# Fitting a nanobody to a tautomerase-like protein

How can a binder cover a helical surface where small nonpolar side chains lie among charged ones? It must shield the greasy parts from water without leaving buried charges unpaired. The target posing this problem is a 4-oxalocrotonate tautomerase-like domain-containing protein from Burkholderiaceae.

Target sequence: MPTLEVYLPQGHADDRKASLIQGLTQATVDAIGAPAESVRILLSELPATNIGLGGKLTPAGLPVIIAILIAGRTDAQKEALIAALSETSVAVLDVPLQATRVIIKDIPNTSFGLGGQTARALGR

Starting nanobody: QLQLVESGGGLVQAGGSMRLSCAASGTISGYEIGWHRQAPGKQRELVAKIYRGATLYDDSVKGRFTISRDNTKNTVYLQMNSLKVEDTAVYYCAATNLRGGRDTYWGQGTQVTVSS

In silico complex, binder last:
């Protein structure tokens, strides 16, 4: 049940954002075998005045993707996820690969809630 | 070393439809596949591209053209509807490996001619 927080600059058209959601969902399915319907993606658009890199305001500080996973994926799956999410960002946003940042946060199944129950309580 | 072969071009009347195919010599998973076109006297321009489930279109073809892929056949399609005379061009398939040096492999092109 991956949750992706995606930070990108303002100014992308709606169909480009829809394409990004579709591509990041498929990248997650391909890399870690999660069911597509379990992948939740939140896009946060930031104005240029809210994006910093090296102490300066610049859209070059994005995209940043935080992928929150219930712990248990292998190093190879995490490597594949980082690569696939980065490549999708390049393809859709026309950014250089070096500008992409992907952070994986593993959380215990006691720290993930669905419908008011922990993932552990749900057998996950 | 990936080889691409376009097919499906030809002559069509304005308002008509045509489907282009791009057959690859090997697996295209992990490649960004694009259709480009070059009209006489013009620079080659991107028309549509697909990577995994993400598709993008040039504004001039949105709503008329659809890019799709069949991974079992290593084939990418461009469905072109409501064709206009200005769509006349040589159409090229391109594959870009996003993981490495971003080498791009090109097909030989297929002519599309839209008559009024």
């Amino acid at each position: 049940m991956p949750t992706l927080e995606v930070y990108l600059p303002q100014g992308h058209a709606d169909d480009r954002k829809a394409s990004l959601i579709q591509g990041l969902t498929q990248a997650t399915v391909d890399a870690i075998g999660a069911p597509a319907e379990s992948v939740r993606i939140l896009l946060s658009e930031l104005p240029a005045t809210n994006i910093g890199l090296g102490g300066k305001l610049t859209p070059a500080g994005l995209p940043v993707i935080i992928a929150i996973l219930i712990a248990g994926r292998t190093d190879a799956q995490k490597e594949a996820l980082i690569a696939a999410l980065s490549e999708t960002s390049v393809a859709v946003l026309d950014v250089p690969l070096q500008a992409t940042r992907v952070i994986i946060k593993d959380i215990p199944n006691t720290s993930f809630g669905l419908g008011g129950q922990t993932a552990r309580a749900l057998g996950r | 070393q990936l080889q691409l072969v376009e097919s499906g071009g030809g002559l069509v009347q304005a308002g008509g439809s045509m489907r282009l195919s791009c057959a690859a010599s090997g697996t295209i998973s992990g490649y960004e596949i694009g259709w480009h076109r070059q009209a006489p006297g013009k620079q080659r321009e991107l028309v549509a591209k697909i990577y995994r489930g993400a598709t993008l279109y040039d504004d001039s073809v949105k709503g008329r053209f659809t890019i799709s892929r069949d991974n079992t056949k290593n084939t990418v399609y461009l469905q072109m509807n409501s064709l206009k005379v200005e769509d006349t061009a040589v159409y090229y398939c391109a594959a870009t490996n996003l993981r490495g040096g971003r080498d791009t492999y090109w097909g030989q092109g297929t002519q599309v001619t839209v008559s009024s």

Every structure and outcome here comes from computational prediction, with nothing measured in an experiment. Residues are numbered sequentially along each chain, not by an antibody scheme.

The nanobody starts with Lys49, Tyr51, Arg52, Thr55 and Leu56 of its CDR2 loop against the target, joined by framework Lys62 and by Leu98 and Arg99 of CDR3. Each variant mutates the best binder so far, the incumbent, and is compared with it.

## Variant 1

Problem: What does p.Arg52Tyr in CDR2 do?

Solution: It is a predicted loss. Binder Arg52 lies against target Gln26 and Ala27 and forms salt bridges with Asp30 and Glu87. Neutral tyrosine cannot pair charges, a plausible cause, although the variant cannot be placed reliably on the target.

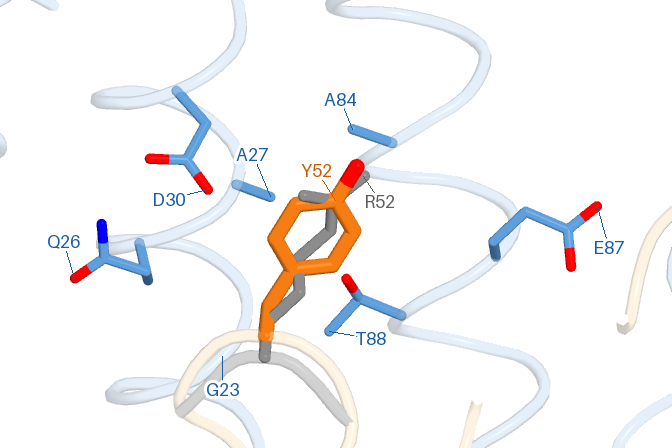
The p.Arg52Tyr site, with the old side chain gray, the new one orange and target residues, including Asp30 and Glu87, blue. These views use one predicted model apiece and draw its polar contacts as dashes; only those that persist from model to model count as bonds in the text.

## Variant 2

Problem: How does p.Lys49Asn + p.Arg99Lys, spanning CDR2 and CDR3, fare?

Solution: The variant is expected to be a weaker binder. Asn49 gives up lysine's salt bridge to target Asp94 and its hydrogen bond to the Ala91 backbone. Lys99 still touches target Glu87 but lacks arginine's salt bridge. Either mutation could be responsible.

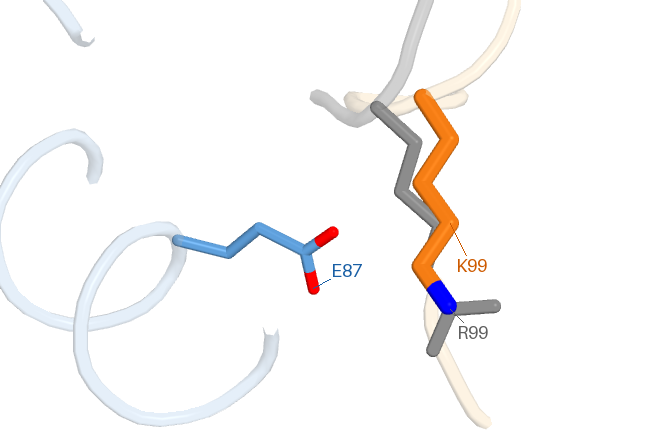
Mutation p.Arg99Lys beside target Glu87.

## Variant 3

Problem: What follows from p.Ala54Ser + p.Leu56Val in CDR2?

Solution: Predicted binding weakens. In the incumbent, Ala54 grazes target Ser19, Gly23 and Val92, while Leu56 rests on Arg16 and Val92. Added polarity or shorter reach might hurt, but the new complex is too uncertain to tell.

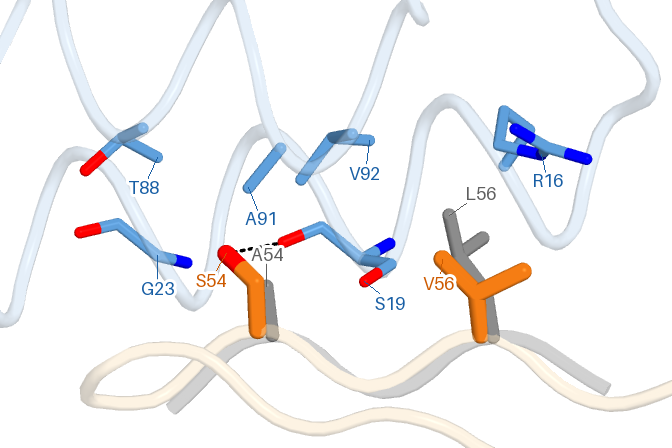
Mutations p.Ala54Ser + p.Leu56Val near target Arg16, Ser19, Gly23 and Val92.

## Variant 4

Problem: What happens with p.Arg52Lys + p.Leu56Ser in CDR2?

Solution: A large loss is predicted, and no dependable binding geometry emerges. Lysine keeps the charge but lacks arginine's broad guanidinium group, which spans target Asp30 and Glu87. Serine removes the nonpolar bulk facing target Arg16 and Val92. Both may contribute.

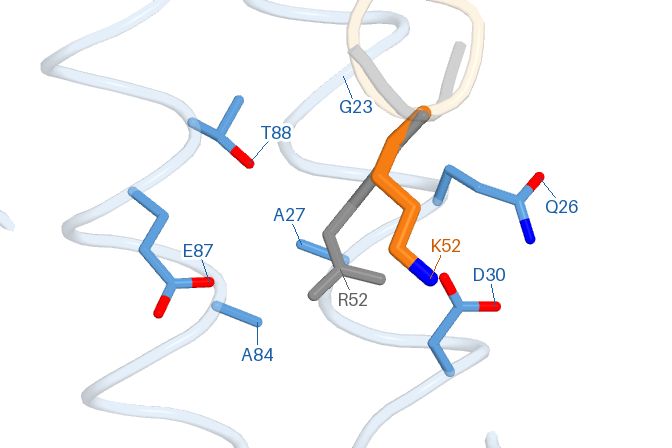
Mutation p.Arg52Lys, laid onto the earlier design's pose, near target Asp30 and Glu87.

## Variant 5

Problem: What does p.Gly30His + p.Glu32Ile in CDR1 bring?

Solution: It brings a predicted gain and becomes the incumbent. Ile32 settles on target Ala91, which glutamate only brushes, and His30 adds a faint touch on Glu87. Nearby, binder Leu56 gains target Ser19, while Leu98 leaves Ala91. A hydrocarbon probably suits alanine's methyl group better than an acid does, but neither mutation is tested alone.

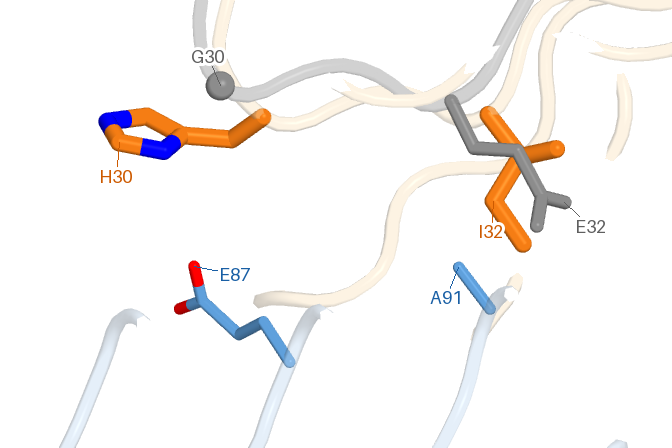
Mutations p.Gly30His + p.Glu32Ile with target Glu87 and Ala91.

## Variant 6

Problem: How does p.Ile33Met + p.Arg52Tyr, in CDR1 and CDR2, compare?

Solution: Weaker binding is expected. Tyr52 lies against target Gln26, Ala27, Asp30 and Ala84, but arginine's salt bridges are gone. Binder position 33 makes no lasting target contact with either side chain.

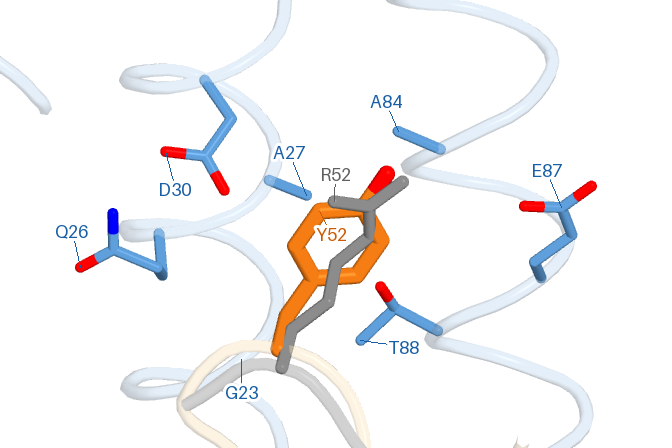
Mutation p.Arg52Tyr among target Gln26, Ala27, Asp30 and Ala84.

## Variant 7

Problem: What does p.Arg52Tyr do alone on this incumbent?

Solution: It gives a predicted loss. Tyrosine makes the same contacts as in variant 6 and is harmful without the methionine. Ring packing apparently cannot replace charge pairing with target Asp30 and Glu87.

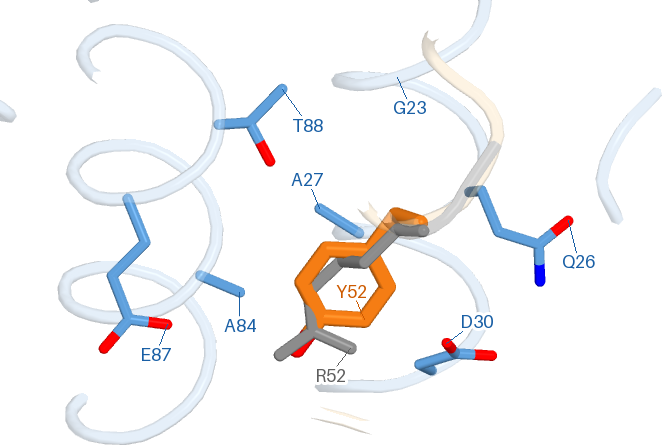
Mutation p.Arg52Tyr with target Asp30, Ala84 and Glu87.

## Variant 8

Problem: What comes of p.Arg52His + p.Thr55Val + p.Leu56Lys in CDR2?

Solution: This is expected to be a far weaker binder, and its placement is unreliable. Mostly neutral histidine is unlikely to keep arginine's salt bridges, and Lys56 would bring positive charge toward target Arg16. Thr55 bonds to target Ser19 through a backbone hydrogen bond, so valine's part is unclear.

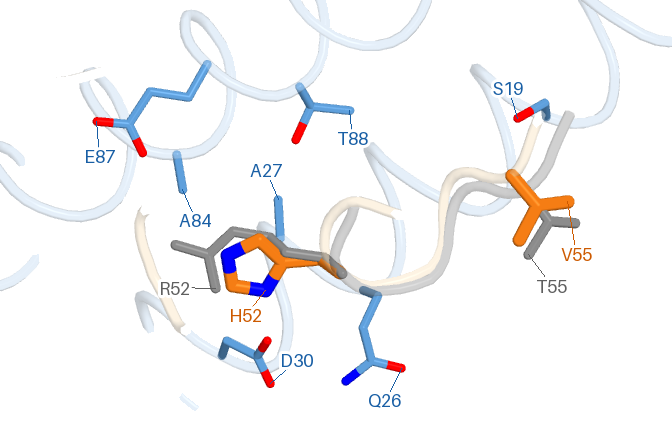
Mutations p.Arg52His + p.Thr55Val near target Ser19, Asp30 and Glu87.

## Variant 9

Problem: How does p.Gly53His + p.Arg102Asn, in CDR2 and CDR3, turn out?

Solution: The result is a predicted loss. His53 presses on target Gln22 and Gln26, which glycine only skims, but neighbouring Arg52 loses its bridge to target Glu87. Asn102 drops faint contacts with target Val90 and Val95. The broken bridge may outweigh the added packing.

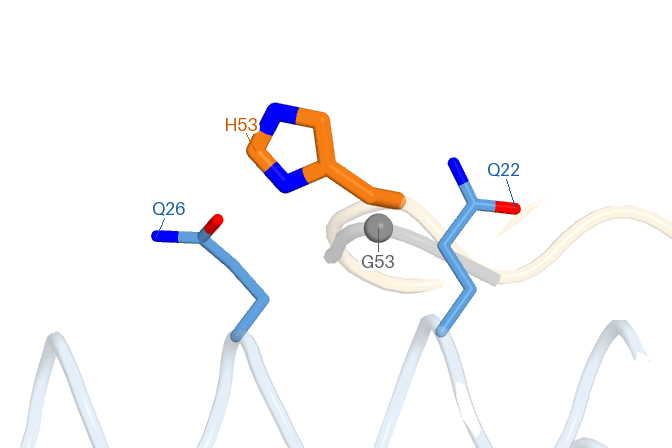
Mutation p.Gly53His beside target Gln22 and Gln26.

## Variant 10

Problem: What is the effect of p.Ile32Leu in CDR1?

Solution: Predicted binding strengthens, and Leu32 is carried forward. Both isomers rest on target Ala91, and binder Leu98 now regains contact with that alanine. Moving the side chain's branch point may ease packing among these particular neighbours.

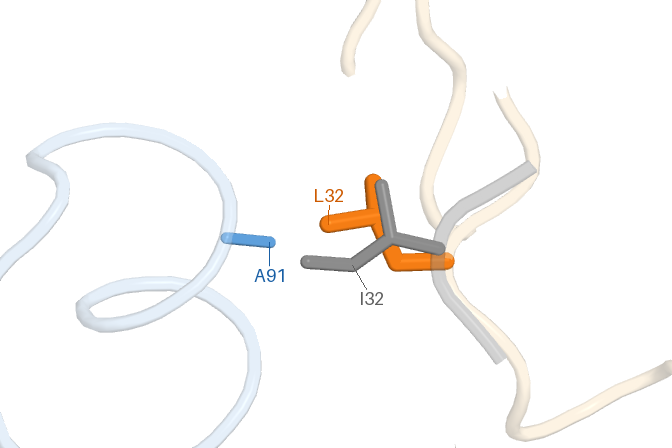
Mutation p.Ile32Leu beside target Ala91.

## Variant 11

Problem: What does p.Ile33Met + p.Leu56Val + p.Asp103Lys, one mutation per CDR, do?

Solution: A predicted gain makes this the incumbent. Val56 keeps leucine's contacts with target Arg16 and Val92 but loses Ser19. Positions 33 and 103 have no stable target contact before or after. Binder Lys49 no longer sits near target Arg16, perhaps easing repulsion, but the mutated residues' own contacts do not explain the gain.

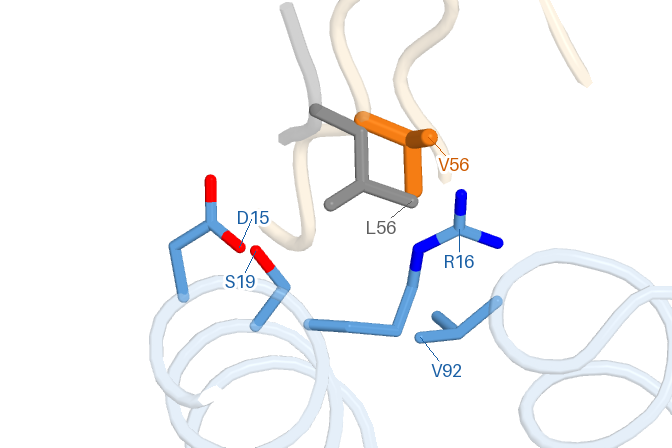
Mutation p.Leu56Val with target Arg16, Ser19 and Val92.

## Variant 12

Problem: How does p.Tyr51Leu + p.Asn97Arg, in CDR2 and CDR3, fare?

Solution: It is expected to be a stronger binder, and both mutations stay. Leu51 retains packing against target Glu87 and Ala91, losing tyrosine's Thr88 contact and its hydrogen bond to Glu87. Position 97 still has no steady partner. Binder Arg52 gains target Ala84, Arg99 gains Ala83, and Leu98 shifts from Ala91 to Val90. The smaller leucine may let the loops resettle, though Arg97 could also matter.

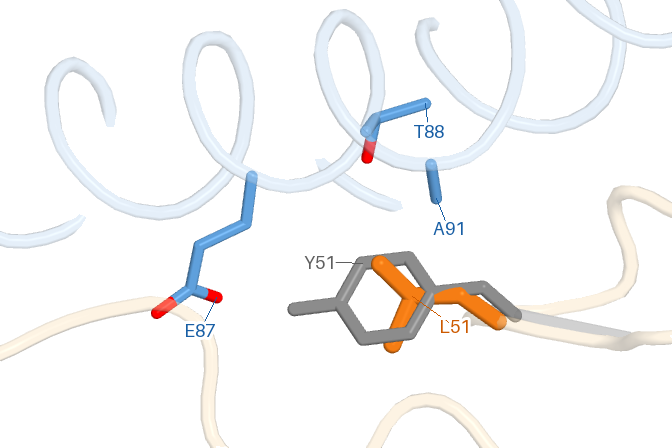
Mutation p.Tyr51Leu near target Glu87, Thr88 and Ala91.

## Variant 13

Problem: What follows from p.Lys49Phe + p.Arg52Leu in CDR2?

Solution: The predicted loss is large, with no trustworthy arrangement of the complex. Nonpolar side chains cannot supply the incumbent's salt bridges to target Asp94, Asp30 and Glu87, or lysine's hydrogen bond to Ala91. Leaving those groups unpaired is the likely cost.

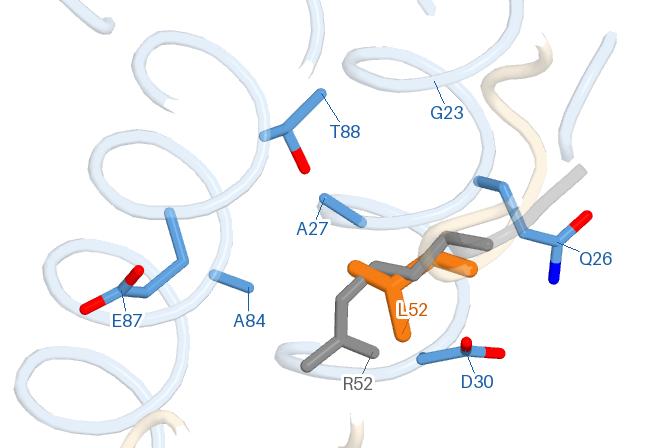
Mutation p.Arg52Leu near target Asp30 and Glu87.

## Variant 14

Problem: What happens with p.Ser29Ile + p.Arg52Tyr, in CDR1 and CDR2?

Solution: Binding is predicted to weaken. Tyr52 again packs without salt bridges, Ile29 gains only a glancing contact with target Asp30, and binder Val56 loses target Val92. This fits the earlier tyrosine results.

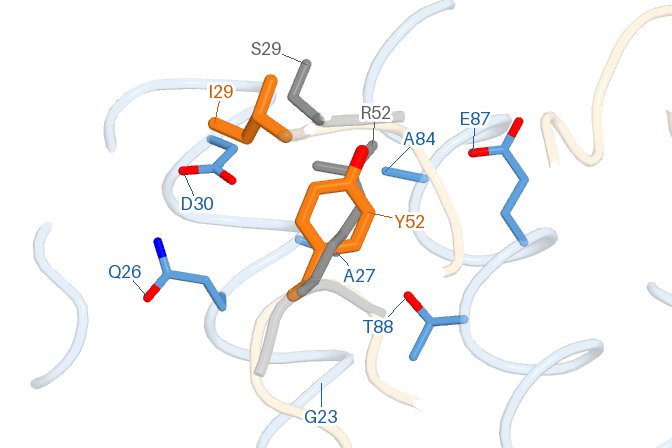
Mutations p.Ser29Ile + p.Arg52Tyr with target Gln26, Asp30 and Glu87.

## Variant 15

Problem: How does p.Leu32Ile + p.Leu98Phe + p.Arg99Asp, in CDR1 and CDR3, compare?

Solution: It is a predicted loss. Ile32 stays on target Ala91, Phe98 keeps Val90 while trading Glu87 for Leu97, and binder Ala54 gains target Ser19. Asp99 loses arginine's packing with target Ala83, Glu87 and Leu97, along with the salt bridge. Charge reversal beside Glu87 is a likely cause, though it is not isolated.

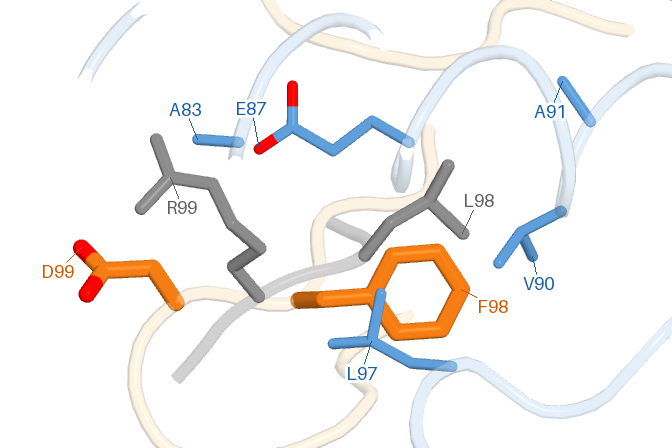
Mutations p.Leu98Phe + p.Arg99Asp near target Ala83, Glu87, Val90 and Leu97.

## Variant 16

Problem: What does p.Leu32Ile do alone?

Solution: Predicted binding is essentially unchanged, so the incumbent stays. Ile32 still covers target Ala91, although binder Arg99 loses target Ala83. Leucine's earlier advantage seems to depend on context, and the loss in variant 15 probably traces to CDR3.

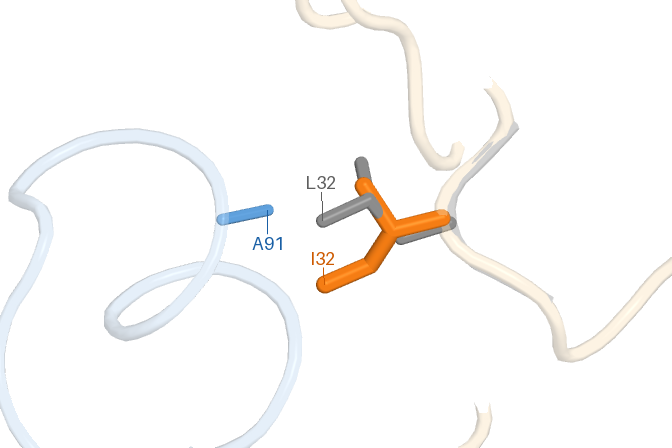
Mutation p.Leu32Ile beside target Ala91.

## The resulting design

Variant 12 is the overall best and is expected to be a far stronger binder than the start. It carries p.Gly30His + p.Glu32Leu + p.Ile33Met + p.Tyr51Leu + p.Leu56Val + p.Asn97Arg + p.Asp103Lys, and its interface is modelled with confidence.

Final sequence: QLQLVESGGGLVQAGGSMRLSCAASGTISHYLMGWHRQAPGKQRELVAKILRGATVYDDSVKGRFTISRDNTKNTVYLQMNSLKVEDTAVYYCAATRLRGGRKTYWGQGTQVTVSS

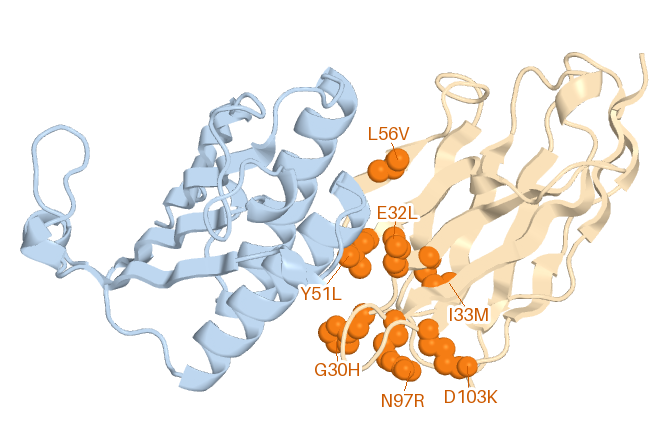
The final complex, with the target pale blue, the binder pale orange and side chains that differ from the start as orange spheres.

## What does this target want?

The predictions favor positive side chains opposite the target's acids: binder Arg52 for Asp30 and Glu87, Arg99 for Glu87, and Lys49 for Asp94. The evidence is clearest for Arg52, since every variant replacing it is a predicted loss. Binder Lys62 also pairs with target Asp15 but is never varied.

Between the charges, they favor aliphatic packing: leucine or isoleucine at binder position 32 over target Ala91, Leu51 against Glu87 and Ala91, and Leu98 against Glu87 and Val90. Position 56 covers target Arg16 and Val92 with leucine or, depending on accompanying mutations, valine. Backbone hydrogen bonds link binder Gly53 and Thr55 to target Gln22 and Ser19.

The predictions argue against trading salt bridges for extra packing. More tentatively, because these mutations only appear in combinations, they also disfavor bulk at binder position 53, polar or charged residues at 56, and an acid at 99.